# Minibinder design against a Pseudomonas short-chain dehydrogenase

Target sequence: MNRYQPLKANASTTPTFYIDSHVAPDLLFEDACFRIRAATSLLEALTSVTVKHTVDADFFRLILPAYLLLQDGVDALDQITLKG

Starting binder sequence: MRRRIRRRRRRRSRDDSDSDSTSEKYRDLLRVVRRLIFILKMLKGVIDKGADGSDDDEADDEILEIYLEVLKEIVKELKKKLDKRFKKKDKKKK

Computed backbone of the complex, before any changes:
């Protein structure tokens, strides 16, 4: 099995960031939750001050970092569930 | 015949499935995070369509409001799941 698994959220079709699938599952879980927790806090803050007329392209540009962190977290959790 | 099949073998299966219970916790978290990613993509789709300016703005605003509410509910659910796991870790003596 390949030790390094690519992240899915990339600027191009060529992945450049990889997950080390050989680290202890608890370490990978901690890093996944770290990113998911950061994204969740950001989204909570944004949605707590957002009204209907401010949901536009600029609002989504503020969400983009959260999306990247969430996708990275899912990719890491997927490595744990596949390995058992 | 089939009435004799009611023997309780499931207790052993339950004990053997401890790793399945842990795996289910990860899958449950994954399920919520994937829903959050999905709703973010839906929001982007509506925003992009509205920027085109070809549709009824009132209908688009209603859809945006619905998706924003769904987003808020998913974030609330996810925060609860994360707080529960990190609360246990915070109570651990250093």
């Amino acid at each position: 099995m390949n030790r390094y698994q690519p992240l899915k959220a990339n600027a191009s079709t060529t992945p450049t960031f990889y997950i080390d699938s050989h680290v202890a599952p608890d370490l990978l879980f901690e890093d996944a939750c770290f990113r998911i927790r950061a994204a969740t806090s950001l989204l909570e803050a944004l949605t707590s001050v957002t009204v209907k007329h401010t949901v536009d392209a600029d609002f989504f540009r503020l969400i983009l970092p959260a999306y990247l962190l969430l996708q990275d977290g899912v990719d890491a959790l997927d490595q744990i569930t596949l390995k058992g | 015949m089939r009435r004799r099949i009611r023997r309780r073998r499931r207790r052993r299966s339950r004990d053997d499935s401890d790793s399945d219970s842990t795996s289910e916790k990860y899958r449950d978290l994954l399920r919520v995070v994937r829903r959050l990613i999905f709703i973010l993509k839906m929001l982007k789709g509506v925003i992009d369509k509205g920027a085109d300016g070809s549709d009824d703005d009132e209908a688009d605003d209603e859809i945006l409001e619905i998706y924003l509410e769904v987003l808020k509910e998913i974030v609330k659910e996810l925060k609860k799941k994360l707080d529960k796991r990190f609360k246990k870790k915070d109570k651990k003596k250093k």

All structures and binding changes described here come from computer prediction, and none has been measured.

## 1. L36W and L78W

Of the starting design, which is the first incumbent, and the L36W/L78W variant, the incumbent is predicted to be the far better binder.

The binder's Leu36 packs against target Leu43 and Leu70, and its Leu78 against target Ile36 and Thr40. With tryptophans there, no reliable complex emerges. The large rings probably overfill the space between the helices, though either could be responsible.

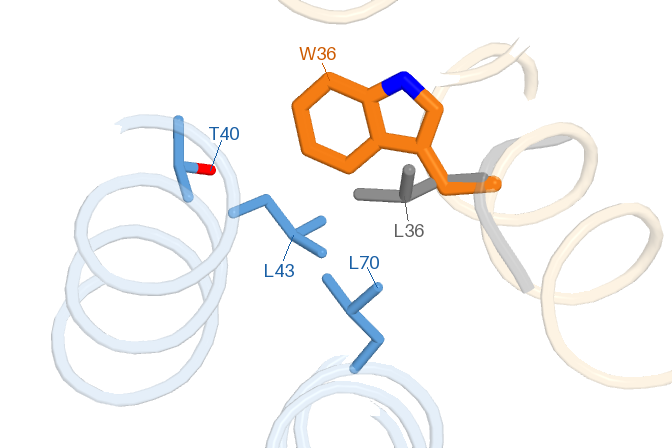
L36W near target Thr40, Leu43 and Leu70, with the old side chain in gray, the new one in orange and target residues in blue. The close-ups each come from a single predicted structure, whose polar contacts are dashed; the discussion ignores those that don't recur across predictions.

## 2. Y26F and D61E

Introduced into the incumbent, Y26F and D61E are predicted to preserve binding, and the incumbent stays.

The binder's Tyr26 rests on target Phe29 and Ile80. Phenylalanine keeps these partners and adds Leu77 and Thr81, while binder Leu29 loses Leu77. The hydroxyl appears dispensable on this largely nonpolar patch. Binder Asp61 only grazes target Lys52, and glutamate finds no lasting partner.

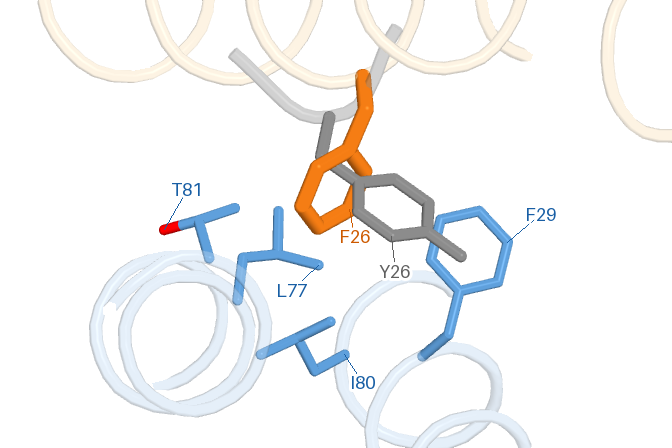
Y26F with target Phe29, Leu77, Ile80 and Thr81.

## 3. L29F, L78F and K79I

In the model, L29F, L78F and K79I render the binder far less sticky toward the target, and they are dropped.

In the incumbent, Leu29 contacts target Leu77, Leu78 contacts target Ile36 and Thr40, and Lys79 forms a salt bridge with target Glu44. The variant has no dependable docked structure. An aromatic at binder position 78 again accompanies a large loss, suggesting crowding, but the added ring at 29 and the missing charge at 79 may also contribute.

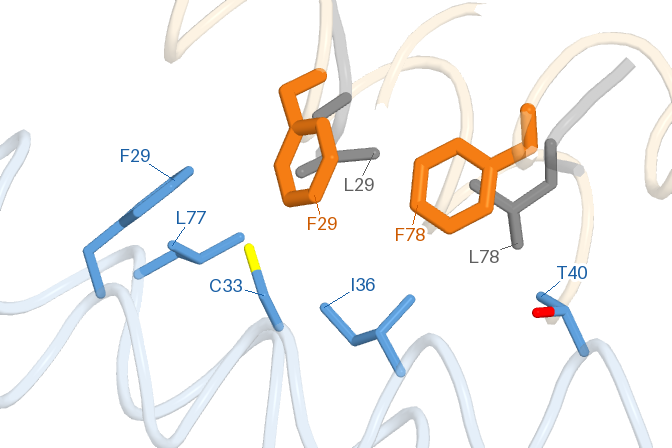
L29F and L78F with target Phe29, Cys33, Ile36, Thr40 and Leu77.

## 4. E65F and F86Y

Predicted affinity with E65F and F86Y is essentially unaltered, so the incumbent remains.

At binder position 65, phenylalanine lies against target Lys52 as glutamate did, so a negative charge seems unnecessary there. Binder Phe86 packs on target Arg37, whereas tyrosine makes no persistent contact. Binder Leu68 picks up target Phe59, which may offset that loss.

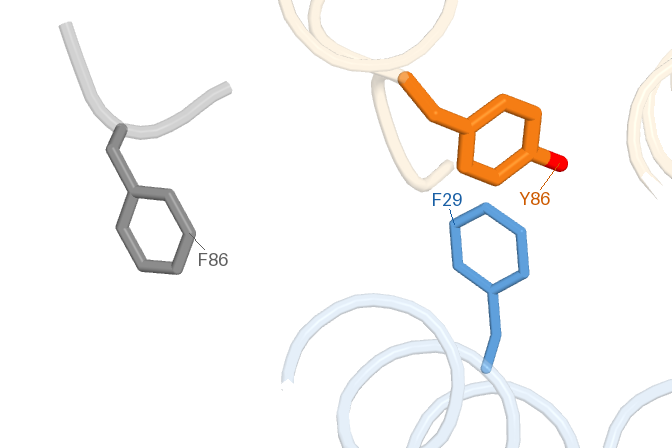
F86Y near target Phe29, with the old binder superimposed on the new pose.

## 5. D61L and L82P

Given D61L and L82P, the variant is expected to fall short of the incumbent in binding, and it is set aside.

The binder's Leu82 nestles against target Ile36, Arg37 and Thr40. Proline holds none of these, and binder Leu78 and Phe86 also lose target Ile36 and Arg37, respectively. Leucine at binder position 61 gives up only a faint touch on target Lys52. Proline is the likelier cause, since it breaks backbone hydrogen bonding and could distort this part of helix 3.

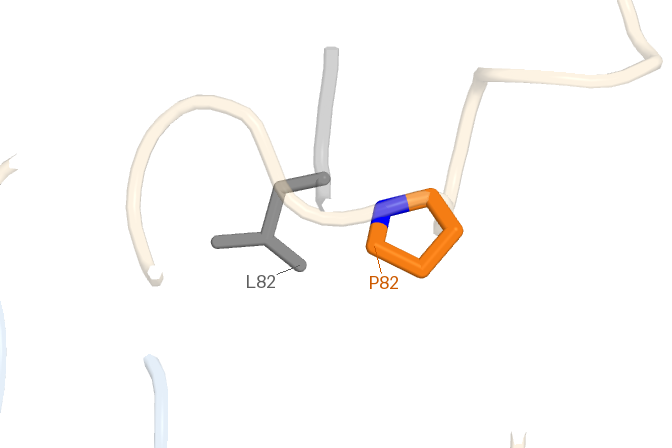
L82P, with the old binder superimposed on the new pose and no target residue near enough to draw.

## 6. R34H and R85Y

Between the incumbent and the R34H/R85Y variant, neither is predicted to bind better, and the incumbent is kept.

Histidine at binder position 34 retains arginine's packing on target Val74 but loses its salt bridge to Asp78. Tyrosine at 85 leans on target Phe29, as arginine did, and binder Leu30 gains target Thr81. The salt bridge is apparently expendable in this combination.

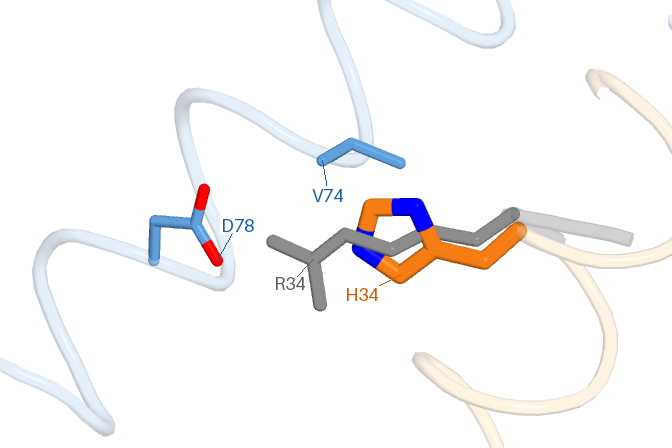
R34H with target Val74 and Asp78.

## 7. V33A, L78I and F86V

Together, V33A, L78I and F86V leave modelled binding about where it was, and they are not adopted.

The binder's Val33 sits against target Ile36, Leu70 and Val74, which alanine scarcely reaches. Isoleucine at 78 keeps target Thr40 but loses Ile36, and valine at 86 only brushes target Arg37.

Other contacts rearrange. Binder Leu29 and Leu82 gain target Ile36 and Cys33, respectively, and binder Tyr26 hydrogen-bonds to target Asp26. Binder Arg34 leaves target Val74, while binder Ile37 and Lys41 leave target Tyr67. Neighboring residues seem able to compensate for smaller side chains.

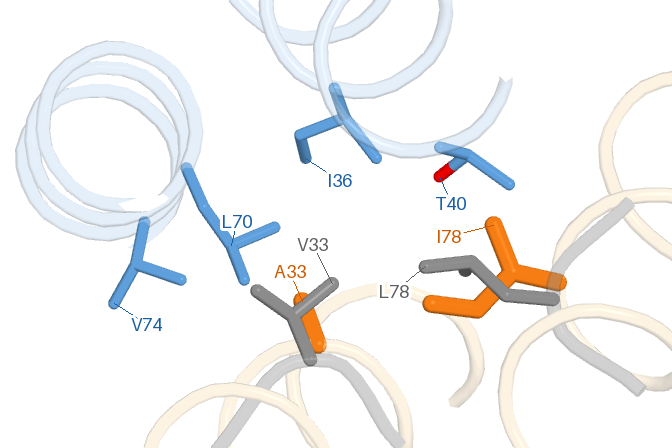
V33A and L78I with target Ile36, Thr40, Leu70 and Val74.

## 8. E65D and L78N

E65D and L78N make the binder less sticky toward the target in the prediction, so the incumbent stands.

Aspartate at binder position 65 stays against target Lys52, and binder Leu68 gains target Phe59. Asparagine at 78 trades leucine's packing on target Ile36 and Thr40 for a hydrogen bond to Thr40. That bond probably fails to repay the cost of placing an amide in a site suited to leucine or isoleucine.

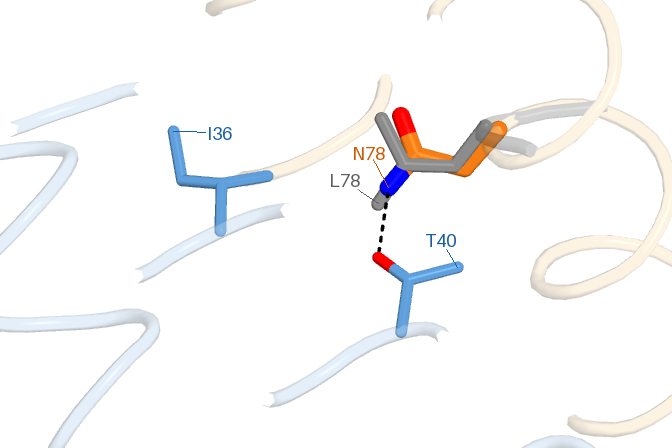
L78N with target Ile36 and Thr40.

## 9. L40I, D61N and K89R

Computed affinity with L40I, D61N and K89R is improved. This design becomes the incumbent, and all three mutations carry forward.

The binder's Leu40 packs on target Leu43, Ile63 and Tyr67. Isoleucine, which branches closer to the backbone, exchanges Leu43 for Phe60. Asparagine at 61 loses aspartate's slight contact with target Lys52. Arginine at 89 only skims target Glu30 and Arg37, where lysine formed a salt bridge with Glu30. Binder Leu71 also loses target Thr47.

A better fit against the target's aromatic patch is plausible, but the contacts do not clearly explain the gain or single out a mutation.

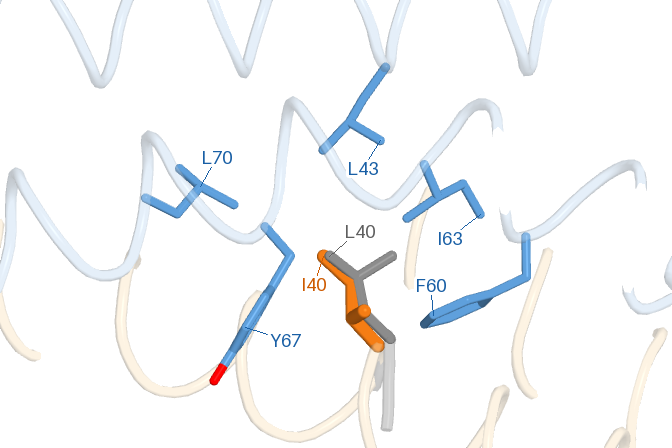
L40I with target Leu43, Phe60, Ile63, Tyr67 and Leu70.

## 10. V33W and L82W

With V33W and L82W, the variant is expected to bind far more weakly than the incumbent, and it is discarded.

The binder's Val33 and Leu82 both contact target Ile36, with Val33 also meeting Leu70 and Val74, and Leu82 meeting Arg37 and Thr40. The tryptophan variant cannot be placed on the target with confidence. Bulky rings converging on this region probably prevent the helices from packing closely.

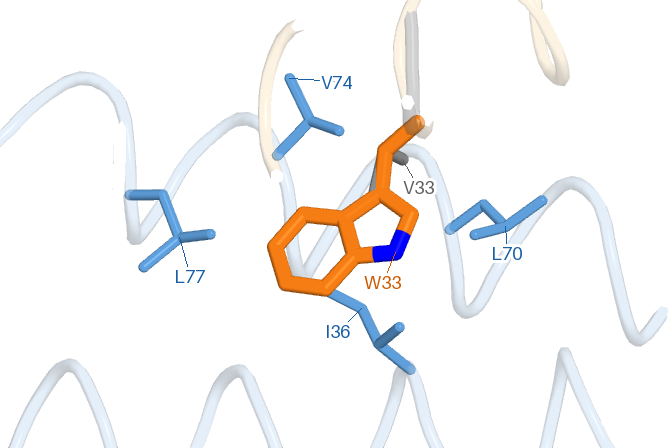
V33W with target Ile36, Leu70, Val74 and Leu77.

## 11. L68R and R85K

Of the incumbent and the L68R/R85K variant, the stronger predicted binder is the incumbent, which stays.

The binder's Leu68 packs on target Phe59. Arginine instead makes glancing contacts with Leu46, Thr47, Val49, Val51, Val55 and Phe59, a mostly nonpolar surface with no acidic partner for its charge. Lysine at 85 still rests on target Phe29, and binder Leu71 regains target Thr47. Losing leucine's fit at 68 is the more likely explanation.

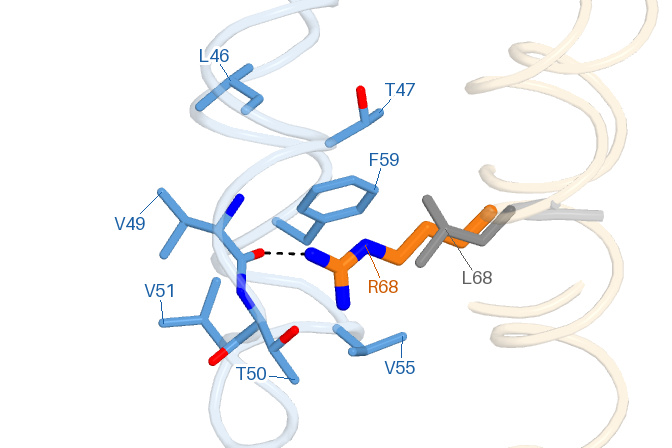
L68R with target Leu46, Thr47, Val49, Thr50, Val51, Val55 and Phe59.

## 12. G50L and R85M

Built into the incumbent, G50L and R85M are predicted to tighten binding. Both carry forward in the new incumbent.

Neither glycine nor leucine at binder position 50 has a stable target contact, but leucine favors helices and may steady helix 2. Methionine at 85 packs on target Phe29 as arginine did, offering the ring a flexible, uncharged partner. Meanwhile, binder Arg34 loses target Val74 and binder Lys79 loses its salt bridge to target Glu44. The contacts alone do not account for the improvement, and either mutation could contribute.

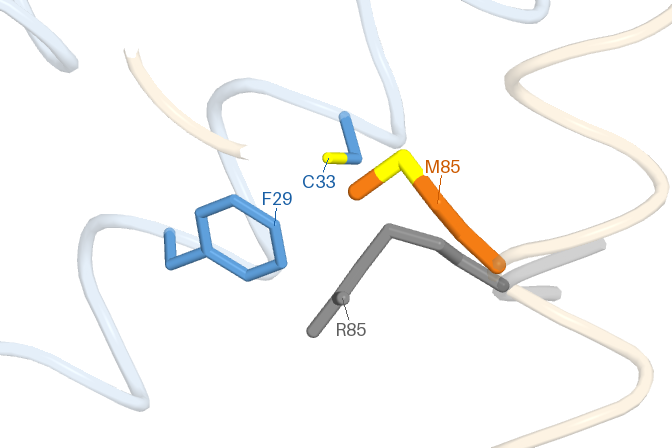
R85M with target Phe29 and Cys33.

## 13. L30D and L68I

L30D and L68I leave the modelled binder far less sticky toward the target, and neither is kept.

In the incumbent, Leu30 packs on target Val74 and Leu77, while Leu68 now only lightly touches target Thr47 and Val55. The variant yields no trustworthy complex. Aspartate would put a short, negative side chain against nonpolar residues and near target Asp78, making it the stronger suspect, although L68I may share the blame.

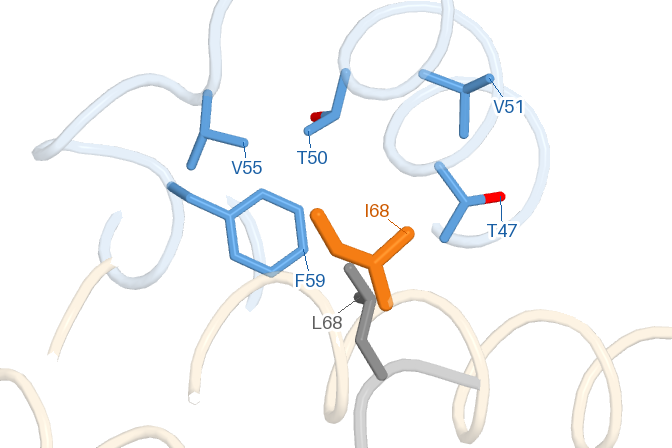
L68I with target Thr47, Thr50, Val51, Val55 and Phe59.

## 14. I47Q and F86D

Predicted affinity with I47Q and F86D is about unchanged, and the incumbent holds.

The binder's Ile47 contacts target Asp56, Ala57 and Phe60, and glutamine keeps all but Ala57. Aspartate at 86 replaces phenylalanine's packing on target Arg37 with a salt bridge. Binder Leu43 takes over from Ile40 against target Phe60. Binder Lys79 recovers its salt bridge to target Glu44, while binder Arg89 loses the one it makes in the incumbent with target Glu30. These exchanges appear to balance.

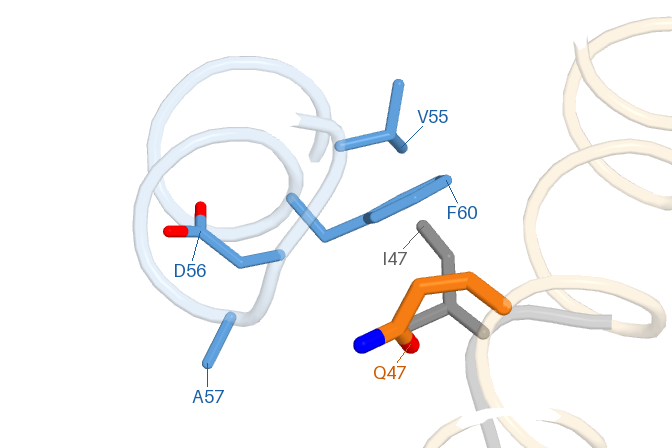
I47Q with target Val55, Asp56, Ala57 and Phe60.

## 15. Y26F, L30R and K79R

Given Y26F, L30R and K79R, the variant is expected to roughly equal the incumbent in binding and does not replace it.

Phenylalanine at binder position 26 keeps target Phe29 and Ile80 but loses Leu77 and Thr81. Arginine at 30 gives up leucine's contact with target Leu77, keeps Val74, forms a salt bridge with Asp78 and hydrogen-bonds to Thr81. Unlike aspartate, it has the reach and charge to suit this patch.

Lys79 only packs on target Glu44. Arginine adds a salt bridge there, packing on Thr40 and a hydrogen bond to Ser41, but approaches the like-charged target Arg37. Binder Arg34 regains target Val74, and binder Leu78 loses target Thr40. The new polar contacts bring no net predicted benefit.

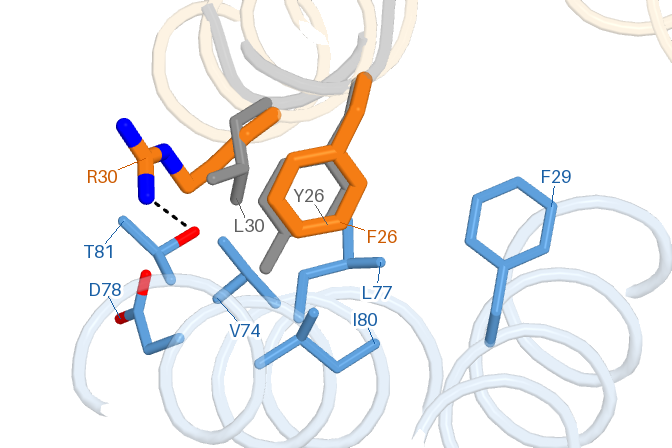
Y26F and L30R with target Phe29, Val74, Leu77, Asp78, Ile80 and Thr81.

## 16. L36F and K44G

Between the incumbent and the L36F/K44G variant, the incumbent is predicted to bind far better and is retained.

The binder's Leu36 packs on target Leu43 and Leu70, and its Lys44 lies against target Phe60. No convincing bound arrangement is found for the variant. As with tryptophan, a ring at 36 may be too large, while glycine at 44 removes a contacting side chain and could loosen helix 2.

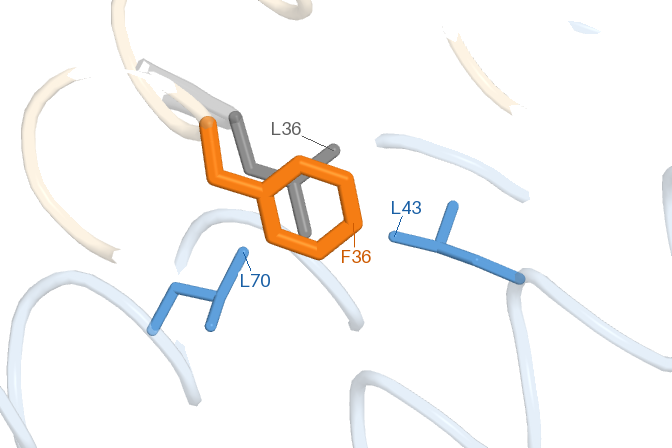
L36F with target Leu43 and Leu70.

## Final design

The best design overall is design 12, which carries L40I, G50L, D61N, R85M and K89R. It has a confidently modelled interface and is predicted to bind better than the starting design.

Final binder sequence: MRRRIRRRRRRRSRDDSDSDSTSEKYRDLLRVVRRLIFIIKMLKGVIDKLADGSDDDEADNEILEIYLEVLKEIVKELKKKLDKMFKKRDKKKK

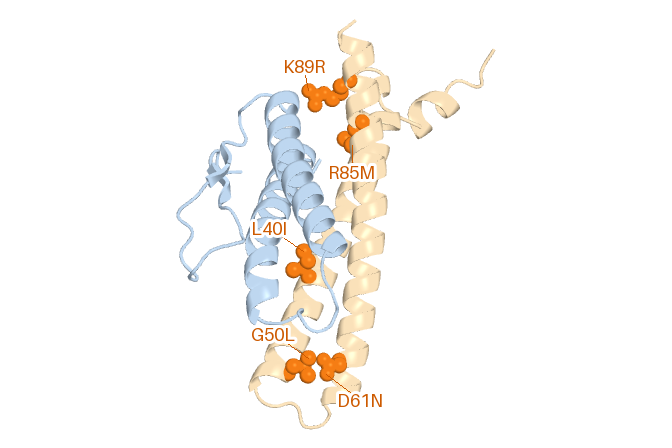
The whole final complex, with the target in pale blue, the binder in pale orange and side chains that differ from the start as orange spheres.

## What the target wants

The predictions favor a core of modestly sized aliphatic side chains on binder helices 2 and 3. Binder Leu29, Val33, Leu36, Leu78 and Leu82 cover the surface formed by target Ile36, Thr40, Leu43, Leu70, Val74 and Leu77. Binder Ile37 and Ile40 extend this packing toward target Tyr67, with Ile40 also meeting Phe60 and Ile63. Alanine at 33 and isoleucine at 78 are tolerated.

The edges allow more variety. Near target Phe29, the predictions accept tyrosine or phenylalanine at binder position 26, and the best design has methionine at 85. Binder position 30 takes leucine or arginine, 47 takes isoleucine or glutamine, and 86 accepts aromatic, aliphatic or acidic residues. Salt bridges to target Glu30, Glu44 and Asp78 appear individually optional.

Every mutation was tried in combination, so the warnings are inferences. The predictions most strongly disfavor designs that put aromatic rings at binder positions 29, 33, 36, 78 or 82, aspartate at 30 or glycine at 44. They also argue against asparagine at 78, proline at 82 and replacing Leu68 with arginine or isoleucine.